Mutations in a nanobody against a HicA family toxin

A phenylalanine on a helix of the target lay against both the framework and the CDR2 loop of the starting nanobody. That target was a bacterial HicA family toxin from a type II toxin-antitoxin system. The structures and binding outcomes here were computed, not measured, and reflect a model's judgement of the interface.

Target sequence: MTRLAGISGRKAVRAFERAGFVASKPEGSHVTLKKPGFPMLVIPLHREVSPFLLRSQIRRAGLSEEEFLRWL

Starting nanobody: QVQLVESGGGMVQPGGSLRLSCAASGFTLSSYDMSWVRRAPGKGPEWVSYIVSGYSLTIYADSVKGRFTISRDNAKNTLYLQMNSLKPEDTALYYCARGPGGDGDPGVYWGQGTQVTVSS

Structure prediction before any mutation:
């Protein structure tokens, strides 16, 4: 079980925006996010994003899971 | 209709290699995020690898990084998992999975799985 379950792509994008990332317009079913000094993030706009993918993007953003959850 | 058929499993000694295949039909594989998930005896599902549609982004569980490689062949509409340096802990039923699609389909689809057994 993970605290990252049940999170939508739109909520995840908003959390990353609050962490200082700038989101692109959606490209099909995905949004890219950029922040100087960090790798590009790719978030699918699913109603529930895989916690596995989300954990990967949180690491790429330089965040702990706790920091990410505070931005939701 | 969406179908995923896994193959390529088998019995192999520790240190060996296998390549799993997932033949997709009813949809264009490259248009969807795809993943490999495994279920070891007595355990729940564990995500092994994830490939993001339209980007060169692949994601691996820490336990398989450096040993497994996810890829796809768009001409054959097939997803692959190359597994090297196999360990007994990799013994599991391996499934490929399609996440929700960009066409608005909310479904997550699974194949029947292919068994991988690593033992001496």
């Amino acid at each position: 079980m993970t605290r990252l379950a049940g999170i939508s792509g739109r909520k995840a994008v908003r959390a990353f925006e609050r962490a200082g990332f700038v989101a692109s317009k959606p490209e099909g079913s995905h949004v890219t996010l950029k922040k100087p000094g960090f790798p590009m993030l790719v978030i699918p706009l699913h109603r529930e994003v895989s916690p596995f993918l989300l954990r990967s993007q949180i690491r790429r953003a330089g965040l702990s899971e706790e920091e990410f959850l505070r931005w939701l | 209709q969406v179908q995923l058929v896994e193959s390529g499993g088998g019995m192999v000694q520790p240190g060996g290699s296998l390549r799993l295949s997932c033949a997709a039909s009813g949809f264009t594989l490259s248009s969807y995020d795809m993943s490999w998930v495994r279920r070891a005896p007595g355990k729940g599902p564990e995500w092994v690898s994830y490939i993001v549609s339209g980007y060169s982004l692949t994601i691996y569980a820490d336990s398989v990084k450096g040993r497994f490689t996810i890829s796809r062949d768009n001409a054959k509409n097939t997803l692959y998992l190359q597994m090297n340096s196999l360990k007994p802990e990799d013994t599991a039923l391996y499934y490929c999975a399609r996440g929700p699609g960009g066409d608005g389909d909310p479904g997550v689809y699974w194949g029947q799985g292919t068994q991988v057994t690593v033992s001496s």

Residues are numbered sequentially along each chain, not by an antibody scheme. The phenylalanine, target Phe52, met binder Trp47, Tyr50, Ile59 and Ala61. On a target strand, His30 met binder Asp33, Val52 and Tyr55, while His46, in a target loop, met binder Pro100. Each candidate was made from and compared with the baseline, the best design so far, which at first was the starting nanobody.

The first candidate had serine in place of Asp33 in CDR1 and was expected to be a far weaker binder. The aspartate had formed a hydrogen bond with target His30, which the shorter, uncharged serine may have been unable to keep. The variant could not be placed reliably on the target, so its contacts were unknown.

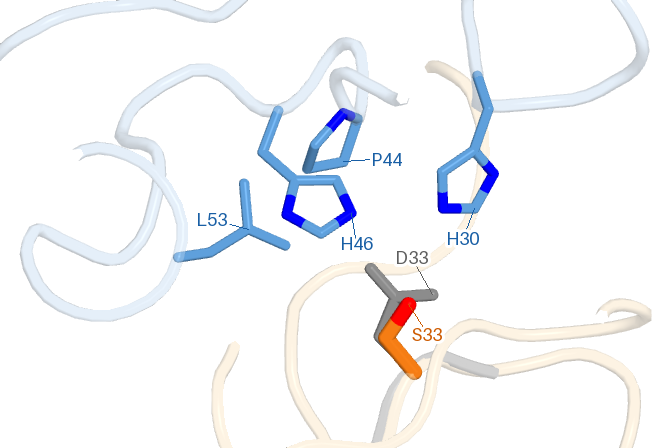
Serine (orange) in place of binder Asp33 (gray), laid onto the baseline pose, with target His30, Pro44, His46 and Leu53 in blue. The close-ups each come from a single predicted structure, whose polar contacts are dashed; the text goes by what most predictions agree on, which may be fewer bonds.

Histidine in place of Asp33 was also expected to give a much weaker binder. No dependable pose emerged. Histidine can form hydrogen bonds, so polarity alone seemed insufficient beside target His30, and the aspartate's charge or compact shape probably mattered.

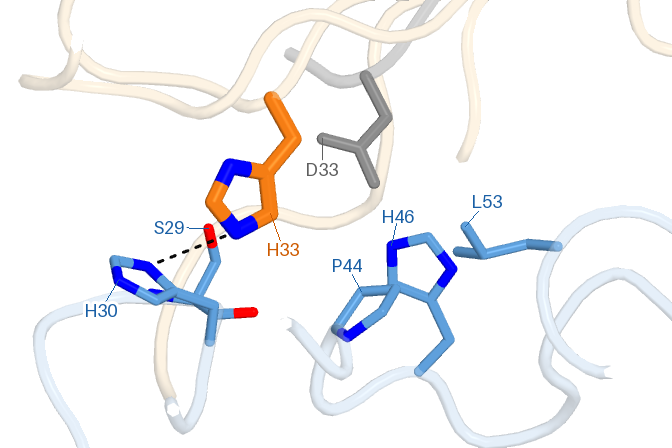
Histidine in place of binder Asp33, with target Ser29, His30 and His46.

With aspartate in place of Pro100 in CDR3, a weaker binder was expected. The proline had rested against target His46 and hydrogen-bonded to it through the backbone. The new arrangement was uncertain, but losing the ring plausibly cost both packing and loop stiffness.

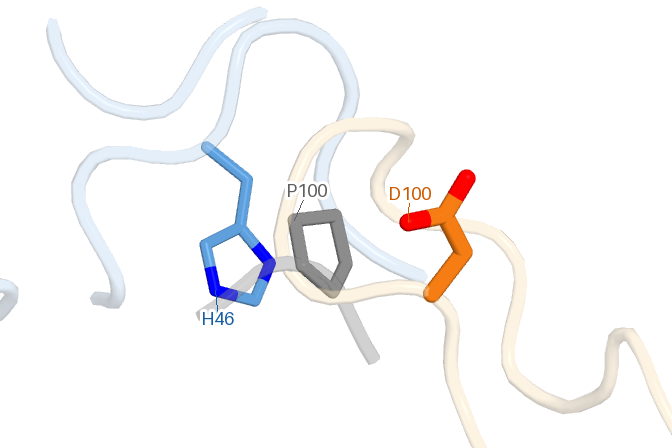
Aspartate in place of binder Pro100, with target His46.

Phenylalanine in place of Tyr50 in CDR2 was predicted to make a far weaker binder. The tyrosine had pressed against target Phe52 and Leu53, and the variant had no reliable pose. Only a hydroxyl was removed, and those packing contacts did not explain so large a loss.

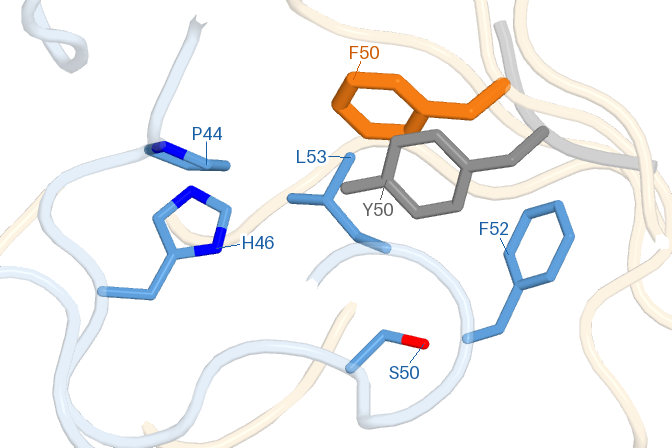
Phenylalanine in place of binder Tyr50, with target Ser50, Phe52 and Leu53.

A candidate with proline in place of Val52 and glycine in place of Pro100 was expected to bind much more weakly. The original residues had leaned on target His30 and His46, respectively, and no trustworthy pose replaced those contacts. Proline restricts a backbone and glycine loosens it, so either mutation could have disturbed its loop.

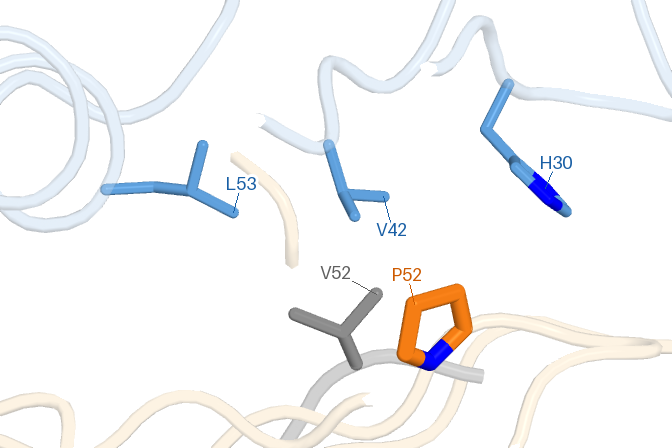
Proline in place of binder Val52, with target His30, Val42 and Leu53.

For leucine in place of Pro100, the prediction was a far weaker binder. Its position on the target was unresolved. Leucine is hydrophobic, like proline, which suggested that the fit against target His46 depended on shape or rigidity as well as nonpolar surface.

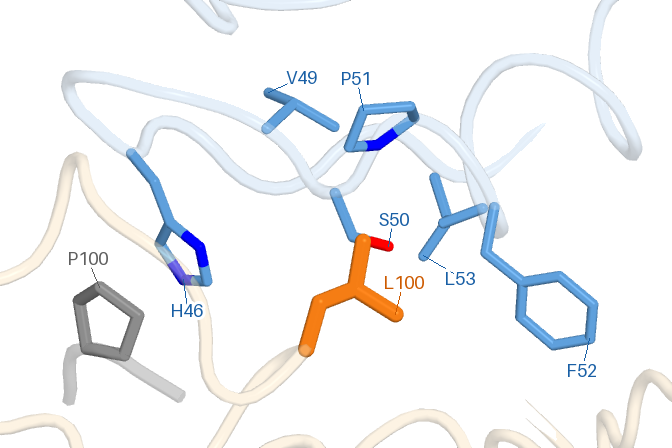
Leucine in place of binder Pro100, laid onto the baseline pose, with target His46, Ser50 and Phe52.

Arginine in place of Pro100 was likewise expected to produce a much weaker binder. No secure pose showed what became of the contact with target His46. A long, positive side chain may have been a poor match for a target loop that also carried Arg47.

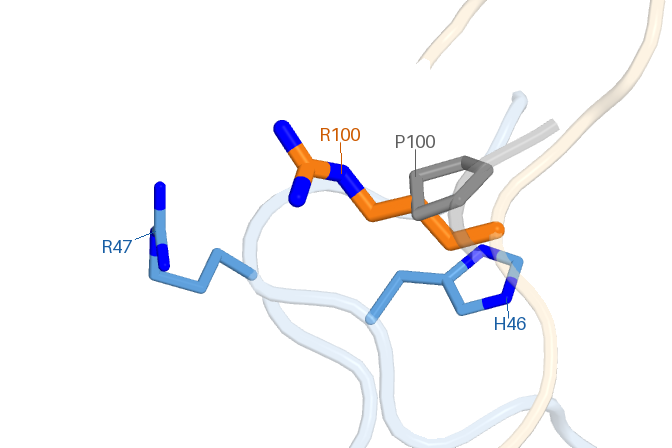
Arginine in place of binder Pro100, overlaid on the baseline pose, with target His46 and Arg47.

Isoleucine in place of Tyr50, together with isoleucine in place of Gly102, gave a candidate expected to be a far weaker binder. Tyr50 had covered target Phe52 and Leu53, whereas Gly102 had no lasting target contact. The variant could not be positioned with confidence, and this pair alone could not separate the two effects.

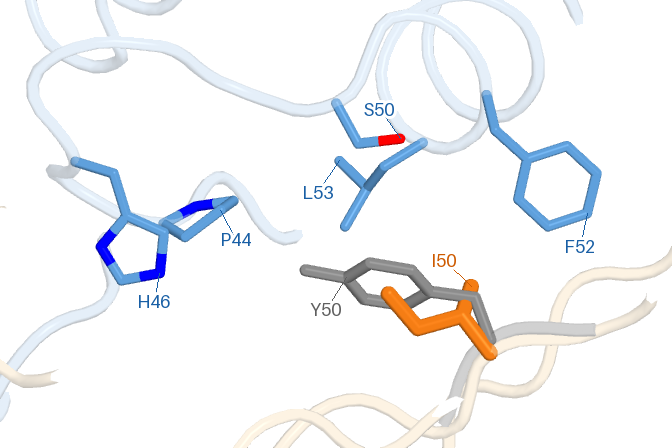
Isoleucine in place of binder Tyr50, with target Ser50, Phe52 and Leu53.

With glutamate in place of Tyr55 and alanine in place of Pro100, a much weaker binder was expected. Tyr55, in CDR2, had hydrogen-bonded to target Glu27 and lain across the strand residues His30, Thr32 and Val42. The new pose was unreliable. Repulsion from target Glu27, loss of the aromatic ring and loss of proline's fit against target His46 could all have contributed.

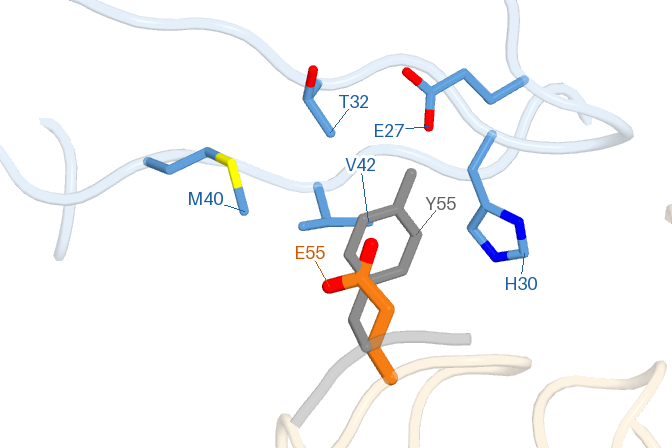
Glutamate in place of binder Tyr55, laid onto the baseline pose, with target Glu27, His30, Thr32 and Val42.

Asparagine in place of Tyr55 was predicted to yield a far weaker binder. Its contacts could not be established. Asparagine offers hydrogen bonds, but it probably lacked the reach and broad face with which tyrosine had covered the target's strands.

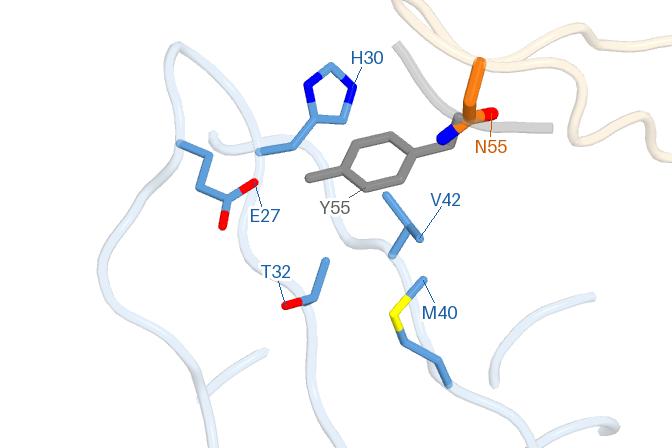
Asparagine in place of binder Tyr55, overlaid on the baseline pose, with target Glu27, His30 and Val42.

The candidate with threonine in place of Tyr55 was expected to be a much weaker binder too. It had no dependable pose. A small, branched side chain seemed no better able than asparagine to span target His30, Thr32 and Val42.

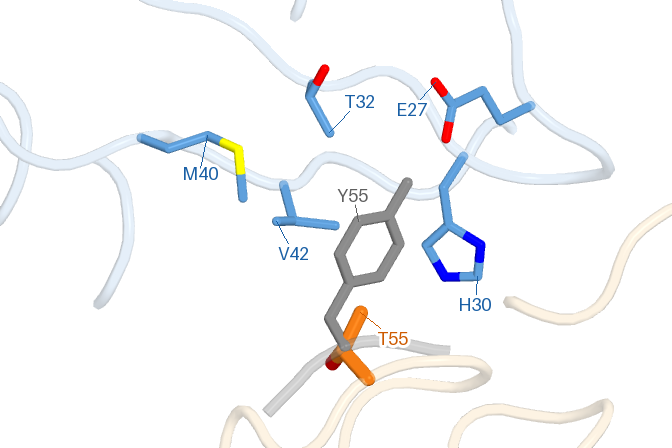
Threonine in place of binder Tyr55, laid onto the baseline pose, with target His30, Thr32 and Val42.

Isoleucine in place of Tyr50, this time alone, was expected to make a far weaker binder. The pose was again uncertain, and this mutation was enough for a large loss without any change at Gly102. Since neither phenylalanine nor isoleucine could stand in beside target Phe52 and Leu53, the whole tyrosine, hydroxyl included, appeared to matter.

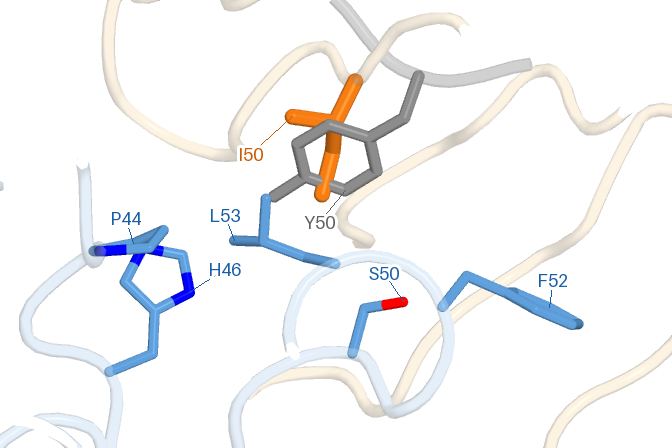
Isoleucine in place of binder Tyr50, with target Pro44, His46, Phe52 and Leu53.

For threonine in place of Ile59 in CDR2, the expectation was a much weaker binder. Isoleucine had nestled against Phe52, Leu53 and Ser56 on the target helix. The variant could not be placed reliably, but a smaller, more polar residue would probably cover this largely hydrophobic patch less well. The starting nanobody remained the baseline.

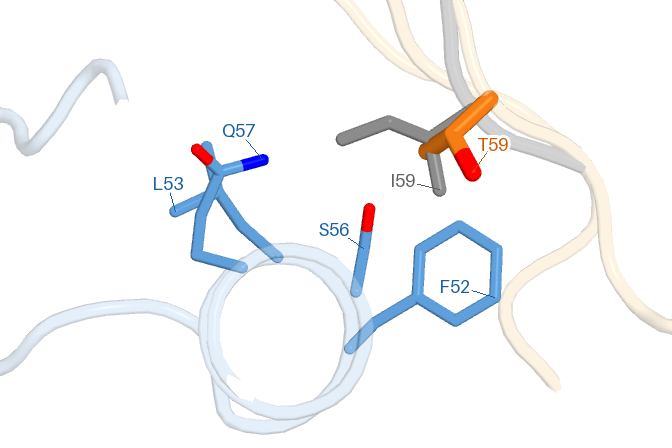
Threonine in place of binder Ile59, overlaid on the baseline pose, with target Phe52, Leu53 and Ser56.

A candidate with aspartate in place of Ser56 and histidine in place of Gly99 was expected to be a far stronger binder. Binder position 56, in CDR2, had no persistent target contact before or after. In CDR3, His99 just grazed target His46 and Ser50, where glycine had made no regular contact. So little contact did not explain the gain. Histidine may have steadied the loop, or the added negative charge may have suited an arginine-rich site, but neither mutation was tested alone. Both were carried into the new baseline.

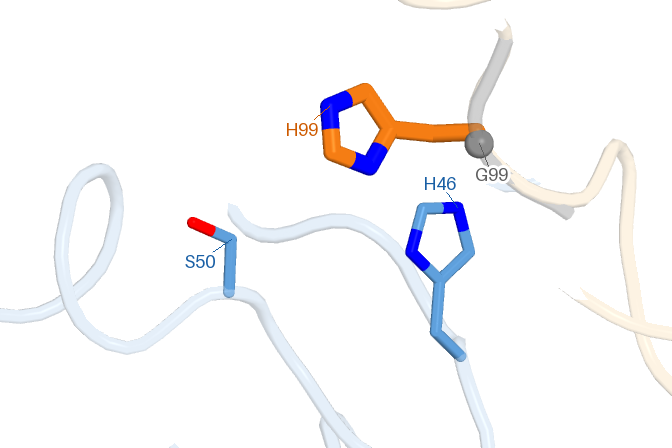
Histidine in place of binder Gly99, with target His46 and Ser50.

Tyrosine in place of Asp33 was expected to give a far weaker binder than this baseline. No reliable pose was found. Serine, histidine and tyrosine differ widely in size but all lack a carboxylate, which pointed to that group as the preferred partner for target His30.

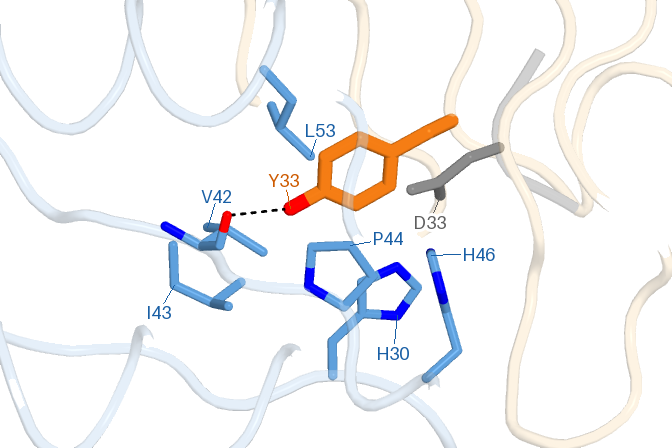
Tyrosine in place of binder Asp33, with target His30, Val42, Pro44 and His46.

With glutamate in place of Asp103 in CDR3, a stronger binder was expected. In the baseline, the aspartate had formed a salt bridge with target Arg10. Glutamate kept that bridge, packed against the same arginine, and added a backbone-to-backbone hydrogen bond with target Leu45 and a backbone hydrogen bond to target Arg47. Its extra methylene probably let the charge reach its partner while the main chain settled alongside the target loop. Glu103 joined the baseline.

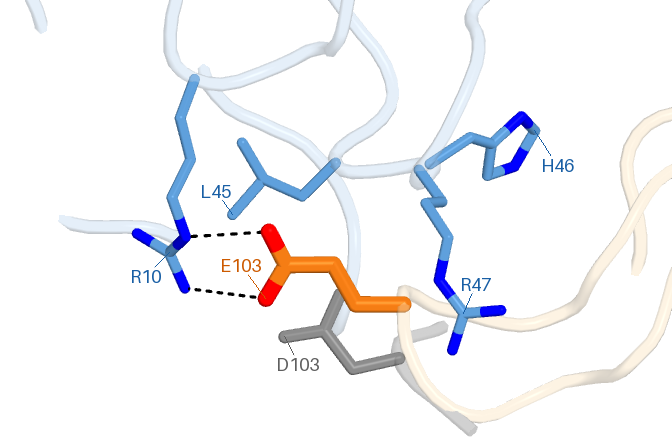
Glutamate in place of binder Asp103, with target Arg10, Leu45 and Arg47.

Methionine in place of Glu103 was predicted to make a weaker binder. It lay against target Arg47, but the salt bridge to target Arg10 and the backbone hydrogen bonds were gone. Aspartate had offered charge and methionine length, and the position seemed to favor having both, so glutamate stayed.

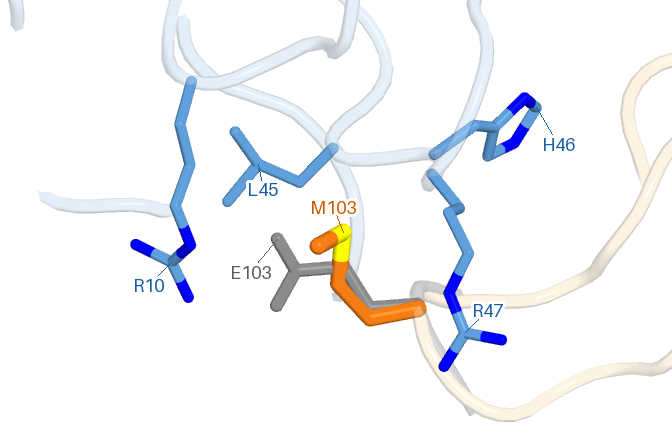
Methionine in place of binder Glu103, with target Arg10, Leu45 and Arg47.

Glutamine in place of Leu57, combined with glycine in place of Pro100, was expected to yield a weaker binder. Leucine had rested on target Val42, while the glutamine instead hydrogen-bonded to the target's own Gln57 and lay against target Arg60. Binder Val52 picked up contact with target Val42. Gly100 kept the backbone hydrogen bond to target His46 but lost proline's packing. The new contacts apparently did not repay the losses, although neither mutation could be blamed alone. Neither was kept.

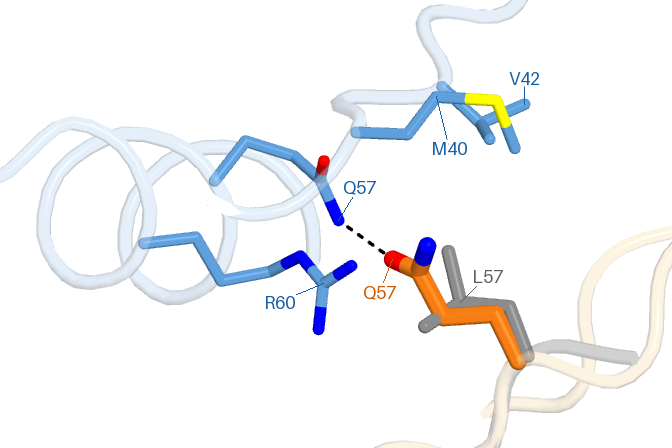
Glutamine in place of binder Leu57, with target Val42, Gln57 and Arg60.

For aspartate in place of Gly104 in CDR3, the expectation was a stronger binder. Glycine had made no sustained target contact, and aspartate only brushed target Arg47. Attraction to that positive side chain or a less flexible loop might have helped, but the contact was too slight to settle the reason. The mutation was kept.

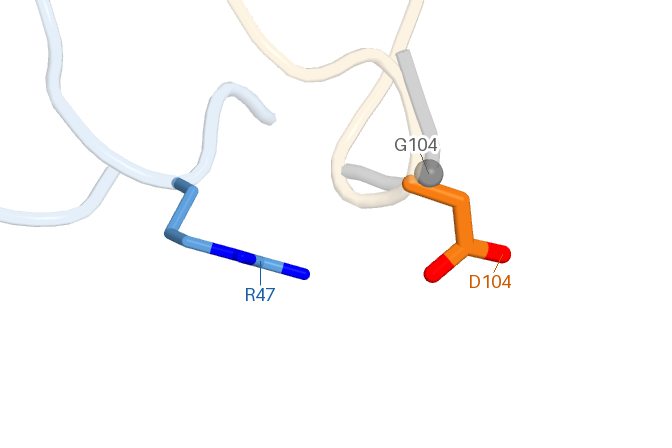
Aspartate in place of binder Gly104, with target Arg47.

That candidate was the best overall and was expected to be a far stronger binder than the start. It carried aspartate in place of Ser56, histidine in place of Gly99, glutamate in place of Asp103 and aspartate in place of Gly104. In its confidently predicted interface, binder Gly101 also made a backbone hydrogen bond to target Ser29, while binder Tyr55 kept its packing but no longer showed the hydrogen bond to target Glu27.

Final nanobody: QVQLVESGGGMVQPGGSLRLSCAASGFTLSSYDMSWVRRAPGKGPEWVSYIVSGYDLTIYADSVKGRFTISRDNAKNTLYLQMNSLKPEDTALYYCARHPGGEDDPGVYWGQGTQVTVSS

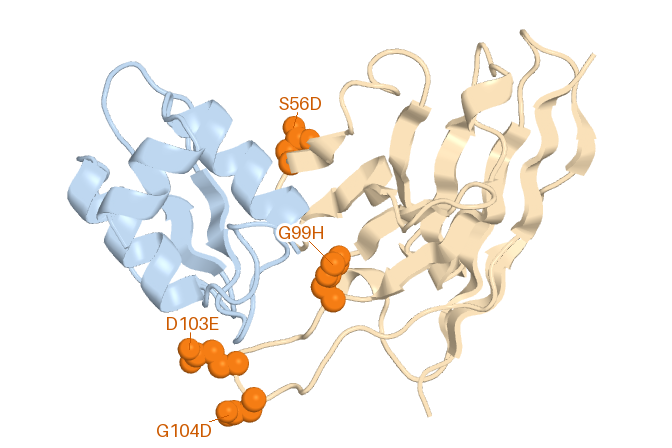
The whole final complex, with the target in pale blue, the binder in pale orange and the side chains that differ from the start as orange spheres.

Against this target, the predictions favored a close-fitting aromatic and hydrophobic core. Binder Tyr50 and Ile59 covered target Phe52 and Leu53, with framework Trp47 and Ala61, which were never varied, also meeting Phe52. Binder Tyr55 gave the target's strands a broad ring, with Leu57 beside it on target Val42. The target's histidines were best served by binder Asp33 at His30 and binder Pro100 at His46.

Beyond that core, the predictions favored acidic CDR3 residues near the target's arginines: a glutamate at binder position 103 to reach Arg10, and an aspartate at 104 near Arg47. Binder Asp56 and His99 were supported only as a pair. The predictions argued against trimming either interface tyrosine, even by the hydroxyl of Tyr50, putting a small polar residue at binder position 59, giving up the proline at 100, or removing the negative charge at 33 or 103.